Interviewer: The target is a TlpA family protein disulfide reductase from Gemella, possibly a single domain of it: MDGNEVKLSDFKGKKVYINMWASWCGSCIKEIPELEEVYQKLKNKDDVVLLSMTSPSDAEFKNVNAQDNKKDVILDRVKSLGISYPVLFDYNGRFIINYAIRSFPTHIFINSDGTINYQFPGSINKEILEKNINELT

The starting design is a 78-residue minibinder: SNPGRLSPHNLPGIIRYLLRRLEREAKKNPEAAKALKELRRRAREARSDRERSRLIDALFAALREHMEGLSRDIKGVQ

A model of the two together, with the target as the first chain:
Amino acid sequence: MDGNEVKLSDFKGKKVYINMWASWCGSCIKEIPELEEVYQKLKNKDDVVLLSMTSPSDAEFKNVNAQDNKKDVILDRVKSLGISYPVLFDYNGRFIINYAIRSFPTHIFINSDGTINYQFPGSINKEILEKNINELT
Amino acid sequence: SNPGRLSPHNLPGIIRYLLRRLEREAKKNPEAAKALKELRRRAREARSDRERSRLIDALFAALREHMEGLSRDIKGVQ
């Protein structure tokens, strides 16, 4: 089955950053080049992962009043925007509800023990992203 | 734009999103249905952003309480 479920426990022992975004969100799109730059620095390290999450509208995801387009449209935009970091898809609103997501973008910084270090909405840049990642334990 | 989109300036949109999610839970859970009835009433009566923000907090709490399939794995970050 190609649609592998990803769980936070899959990254136990690793520092995790998650970018909650939507493919139509202008401020989300503006920060992608800097997210990509940070990802390129981090991808070869064993102790940190950079992930993104969105909420597709296809019926199979069961996202009531979904926040993003259909999966195929999202993936076309991922390609055109040059995103190489993992793009994850919420199911049944689980991520939005568990992390109380109220707006896009939202940034979630998770310590290697699985605890949330910090979470905030709004724009981010490379320097703030790297600073918050460096503060993870 | 989409009236149910999550946005810091669209508290009614956030409320609509959360209410629709709770409506789905209410179809299979009488306690969720009871929560929905009360929270829908509060949504009709809210007149300030402070009231709307408190309602949003209550909606998230009700959903976390009544949604099936929320695993400790997602909450295990604590």

Where does it sit?

Designer: All structures and binding effects here are computed, not measured. The binder's N-terminal loop lies against target W24, Q67 and R102 to F104. Helix 1 meets target V64, N65 and N92, helix 3 covers target I97, A100 and R102, and the C-terminal tail reaches target K7 and S9.

Interviewer: What does L6F do?

Designer: L6, in the binder's N-terminal loop, rests against target Q67, I96, I101, R102 and F104. Predicted affinity is about the same, so leucine stays. The ring keeps those neighbours, suggesting it fits, although binder S7 loses its backbone hydrogen bond to target R102.

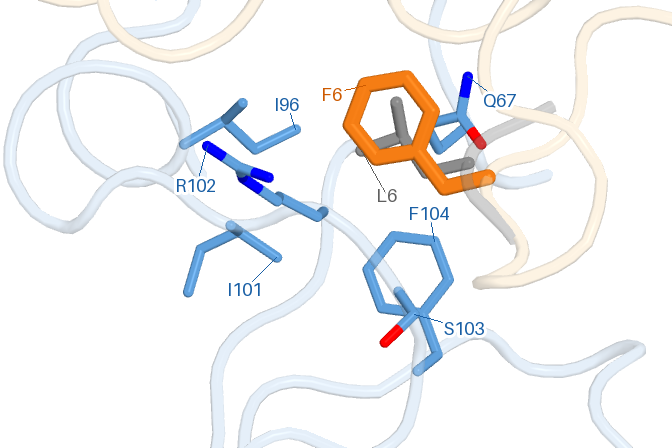
L6F among target Q67, I96, R102 and F104, with the old side chain gray, the new one orange and target residues blue. The close-ups each come from a single predicted structure, whose polar contacts are dashed; only those that persist from model to model count as bonds in the text.

Interviewer: And F60W+R64M?

Designer: On helix 3, F60 touches target I97, A100 and R102, while R64 hydrogen-bonds to the backbone of I97. The calculation strongly disfavors this variant. It yields no reliable placement of the binder, so contacts cannot explain the result.

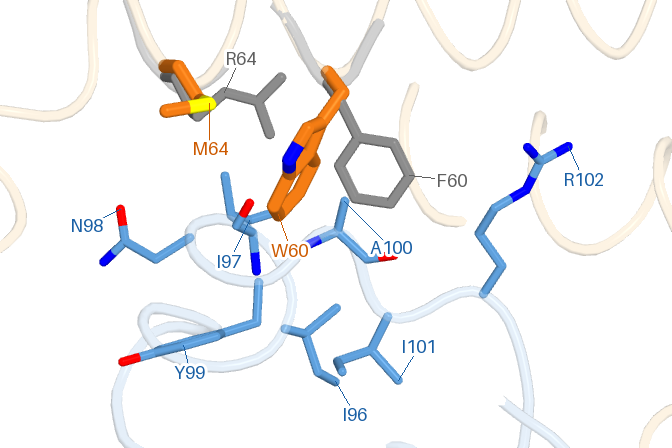
F60W+R64M laid onto the parent's pose, near target I97, A100 and R102.

Interviewer: What about P3F+S53D?

Designer: P3 has no lasting target contact, and S53, on helix 3, hydrogen-bonds to target R102. Predicted affinity rises, and this becomes the parent sequence, on which later changes build. F3 also finds no steady partner, but D53 forms a salt bridge with R102. That charge pairing is the likelier cause, though neither change is tested alone.

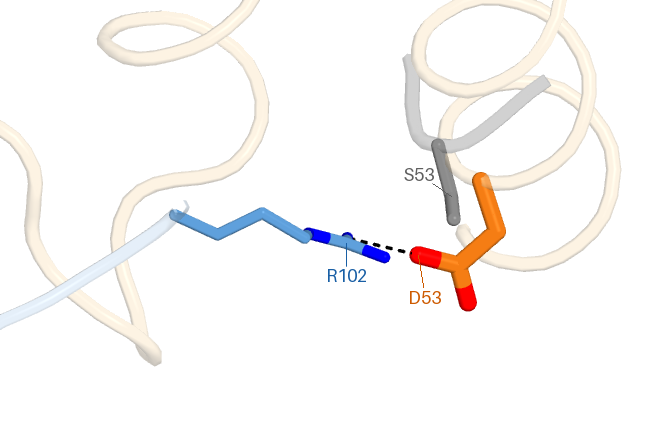
S53D beside target R102.

Interviewer: How does P8T+R21L fare?

Designer: P8 touches target S103. R21, on helix 1, lies against target V64 and hydrogen-bonds to target N92. The prediction hardly moves, and the parent sequence stays. T8 still meets S103, while L21 keeps V64 and trades the hydrogen bonds for contact with target I97. Binder R24 picks up N92, which may compensate.

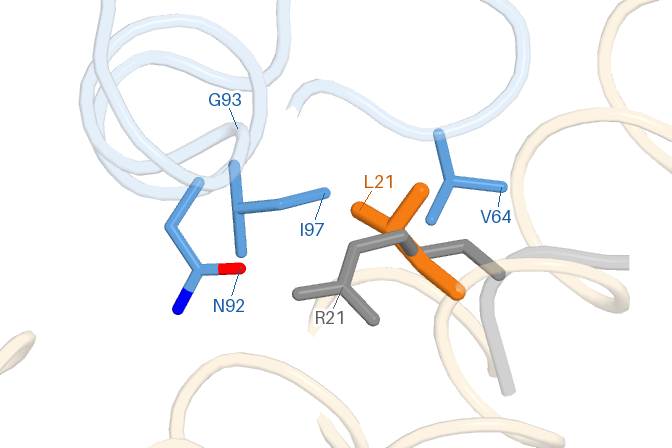
R21L near target V64, N92 and I97.

Interviewer: And R5Q+L6I+Q78H?

Designer: R5 rests on target W24, L6 sits in its largely hydrophobic patch, and the terminal Q78 touches target L88. This is expected to be a weaker binder and is dropped. Q5 and H78 only graze the target, while I6 loses target I101 and F104 and gains S103. Isoleucine's early branch may fit poorly, but any of these losses could matter.

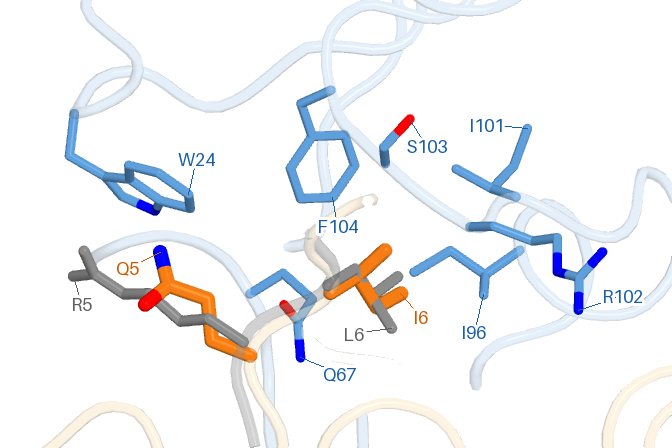
R5Q+L6I near target W24, Q67, I101 and F104.

Interviewer: What happens with R24K+K75I+G76N?

Designer: R24, on helix 1, touches target V64. In the tail, K75 lies against target K7 and R94, and G76 pairs its backbone with target V6. The calculation favors the variant, making it the parent sequence. K24 hydrogen-bonds to target N92 and the K62 backbone, while I75 and N76 pair backbones with target V6 and F89, respectively. Removing a positive charge beside R94 plausibly helps, though the contributions cannot be separated.

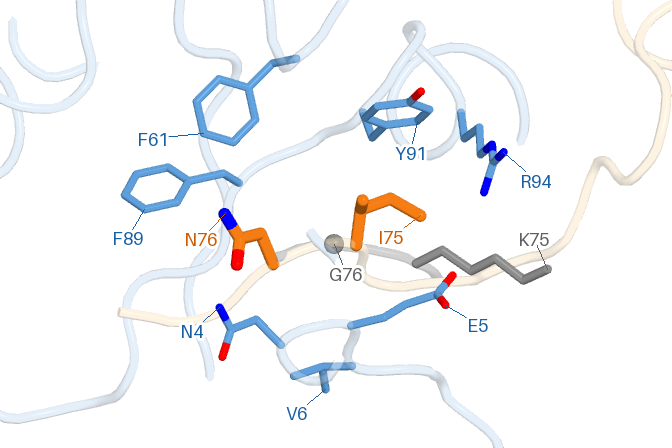
K75I+G76N near target V6, F89 and R94.

Interviewer: What about R21Q?

Designer: R21 still touches target V64 and bonds to both the side chain and backbone of target N92. Predicted affinity rises, and Q21 joins the parent sequence. Glutamine keeps the N92 bonds and gives up V64, while binder Q78 gains contact with target L88. A shorter, neutral side chain may make those bonds at less cost, but contacts alone don't settle it.

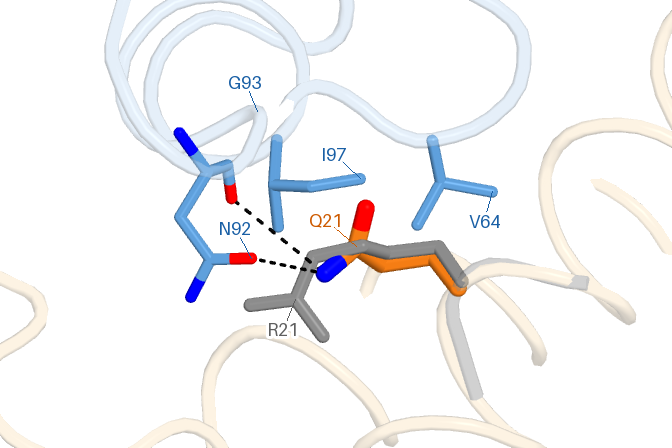
R21Q near target V64 and N92.

Interviewer: And F60M?

Designer: The F60 ring spans target I97, A100 and R102. With methionine, predicted affinity falls sharply, so phenylalanine stays. M60 no longer reaches R102, and binder I75 loses target M53 and L88. A flexible chain probably cannot replace the flat aromatic face against arginine, and the disturbance seems to spread to the tail.

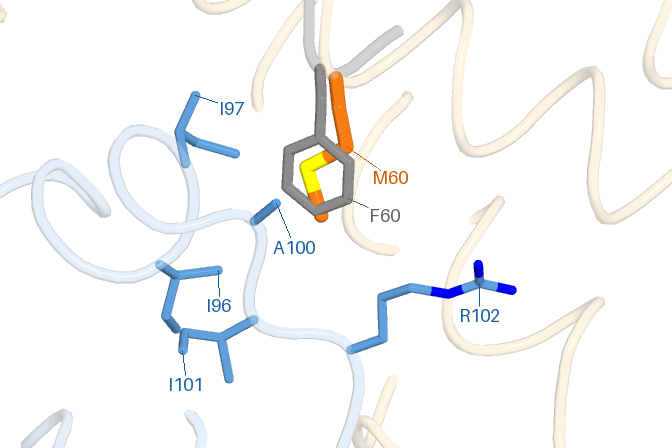
F60M near target I97, A100 and R102.

Interviewer: How does K24Q+D53S+I75E compare?

Designer: K24 bonds to target K62 and N92, and D53 pairs with target R102. I75 nestles among target V6, L8, I18, M53, L88 and F95. The variant is expected to be a much weaker binder and is discarded. All three new residues merely brush the target, and binder D73 loses its backbone pairing with target L8. A carboxylate is probably costly in that hydrophobic pocket, although the lost salt bridge and hydrogen bonds may also count.

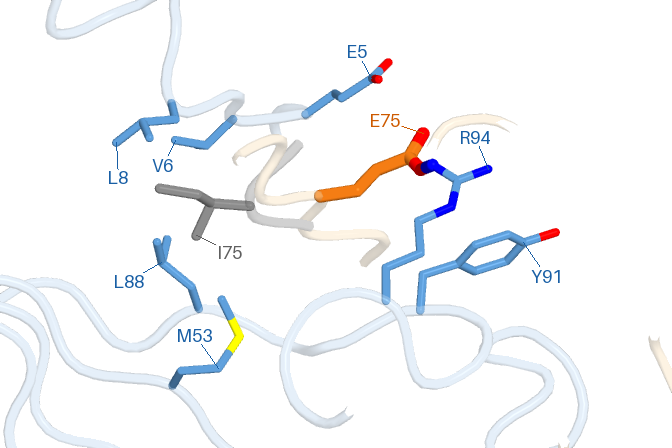
I75E near target V6, L8, M53 and L88.

Interviewer: What does V77L do?

Designer: V77, in the tail, touches target G3, N4 and E5 and pairs its backbone with target F89. The calculation shows no real preference, so valine remains. L77 retains only the E5 contact, suggesting the others contribute little.

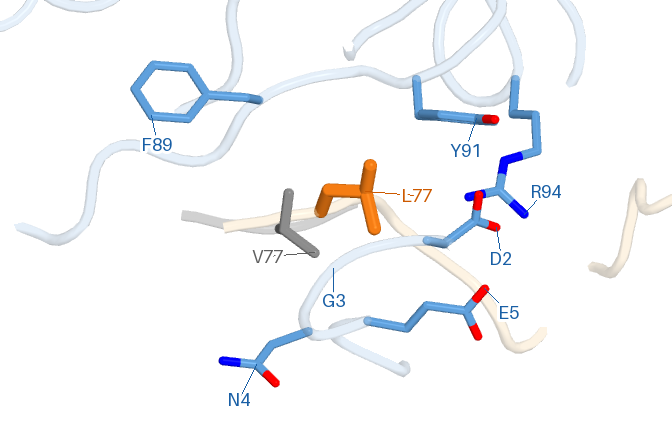
V77L near target G3, N4, E5 and F89.

Interviewer: And L63R+Q78G?

Designer: L63, on helix 3, leans on target I97, and Q78 on target L88. Predicted affinity falls steeply, and the variant is set aside. No trustworthy bound arrangement emerges. Placing a charge against hydrophobic I97 could be responsible, but there are no contacts to confirm that or to clear the glycine.

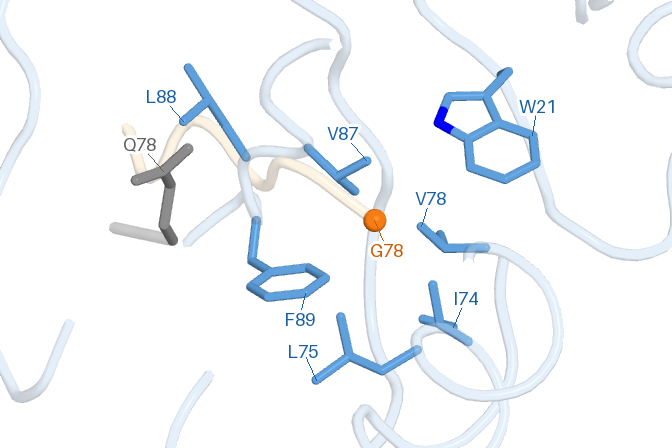
Q78G, with the variant laid onto the parent's pose, near target V87, L88 and F89.

Interviewer: What about Q21L?

Designer: Q21 hydrogen-bonds to the side chain and backbone of target N92. Leucine is disfavored by the calculation, so glutamine stays. L21 touches target V64 and I97 instead, apparently too little to repay the lost bonds. That fits the earlier variants, where leucine, alongside P8T, roughly matches arginine, and glutamine surpasses arginine.

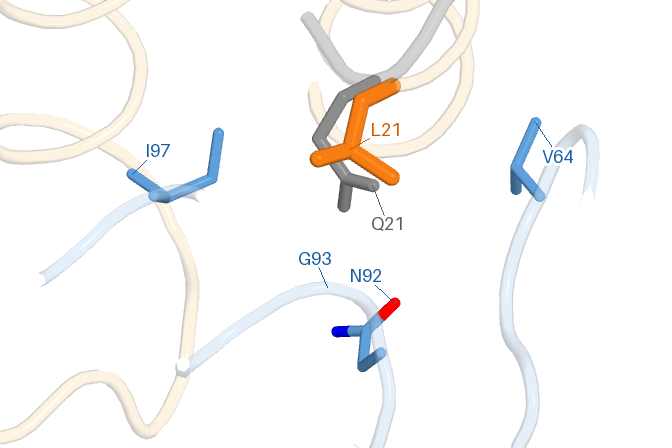
Q21L near target V64, N92 and I97.

Interviewer: How does R5P+K24D fare?

Designer: R5 lies on target W24, while K24 touches target V64 and bonds to K62 and N92. Predicted affinity falls, and neither change is kept. D24 retains only V64. P5 leaves W24 to binder F3, and binder L6 loses its backbone bond to target Q67. Aspartate cannot donate lysine's hydrogen bonds and proline may distort the loop, so either could be responsible.

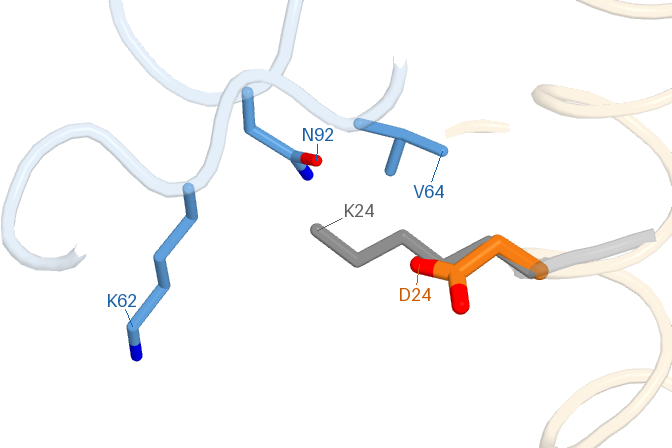
K24D near target K62, V64 and N92.

Interviewer: And R5F+L6F+S71D?

Designer: R5 and L6 hold their usual loop contacts, and the backbone of S71, in the tail, bonds to target N98. This is expected to be a weaker binder, so the parent sequence stands. F5 keeps target W24 and D71 keeps N98, but F6 loses its backbone bond to target Q67, and binder P8 leaves target S103. Adjacent rings may crowd the loop.

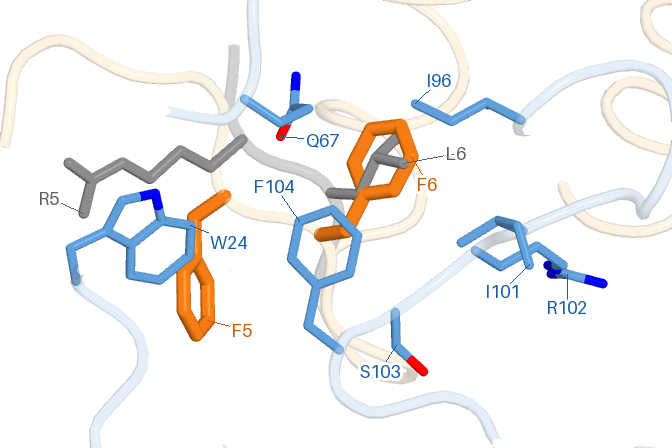
R5F+L6F near target W24, Q67, S103 and F104.

Interviewer: What happens with E25D+F60W?

Designer: E25, on helix 1, just grazes target N92, and F60 covers target I97, A100 and R102. The pair is heavily disfavored by the calculation and dropped. D25 has no stable contact. W60 gains target I96 and I101 but loses R102, as does binder L6. Methionine at 60 also loses R102, which points toward the tryptophan without isolating it.

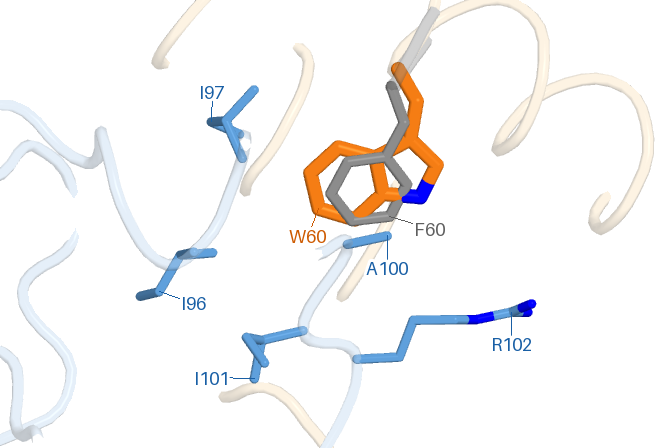
F60W near target I96, I97, A100, I101 and R102.

Interviewer: What about R5F+S71D?

Designer: Again, R5 touches target W24 and S71 bonds to target N98. Predicted affinity is essentially level, and the parent sequence is retained. D71 keeps the backbone bond, while F5 only skims target Q67. Adding L6F therefore seems to be what hurts R5F+L6F+S71D, although it is neutral alone in the starting design.

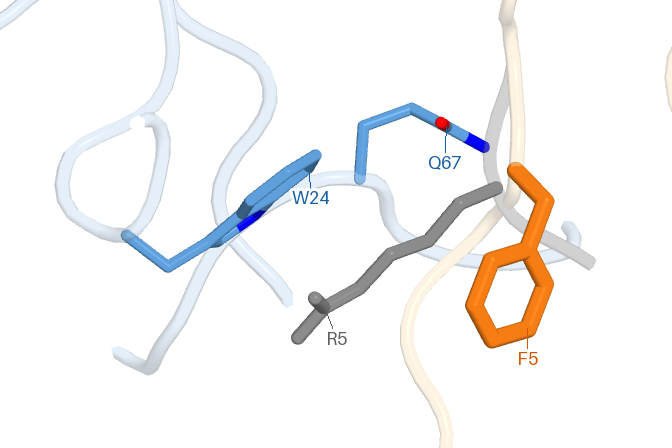
R5F near target W24 and Q67.

Interviewer: And R5G+D73E+V77A?

Designer: R5 touches target W24, D73 hydrogen-bonds to target L8 and S9, and V77 meets target G3 to E5 and F89. The variant is expected to bind about as well, and is not adopted. G5 and E73 make only glancing contact. However, binder F3 moves onto W24, and A77 pairs its backbone with target N4 while touching V6 and L88. These rearrangements may offset the losses.

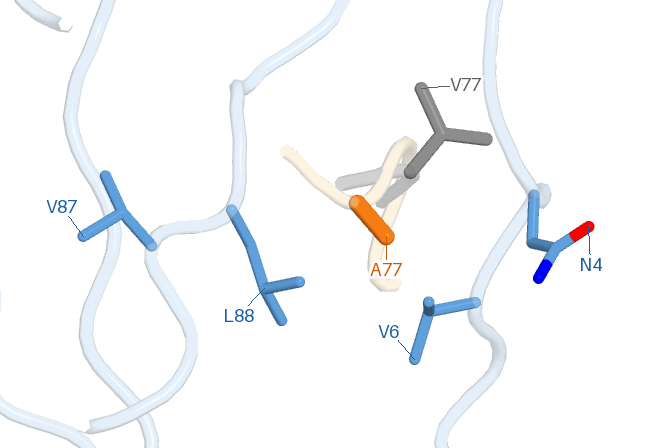
V77A, with the old binder laid onto the new pose, near target N4, V6 and L88.

Interviewer: Which design comes out best overall?

Designer: The one carrying P3F+R21Q+R24K+S53D+K75I+G76N: SNFGRLSPHNLPGIIRYLLRQLEKEAKKNPEAAKALKELRRRAREARSDRERDRLIDALFAALREHMEGLSRDIINVQ

It is expected to be a much stronger binder than the start, and its interface is confidently predicted.

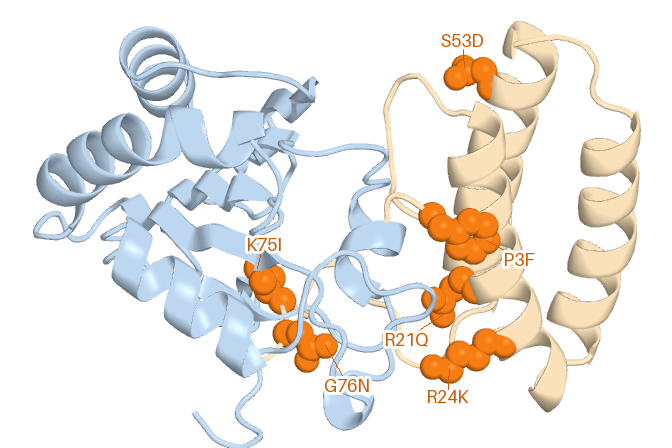
The final complex, with the target pale blue, the binder pale orange and side chains that differ from the start as orange spheres.

Interviewer: So what does this target want from a binder?

Designer: The predictions favor surrounding target R102 with a phenylalanine at binder position 60 and an aspartate at 53, and keeping hydrophobic L63 against target I97. Near target N92 they favor hydrogen-bond donors, glutamine at 21 and lysine at 24. They also favor a hydrophobic anchor at each end: leucine at 6, against target I96, I101 and F104, and isoleucine at 75, in the pocket around target M53 and L88. Single changes support the choices at 21 and 60, while the rest are inferred from combinations.

Binder positions 5, 71, 73 and 77 look more forgiving. The changes to avoid are methionine at 60 and leucine in place of Q21, and probably also tryptophan at 60, a charge at 63 or 75, an acid at 24, and phenylalanines at both 5 and 6.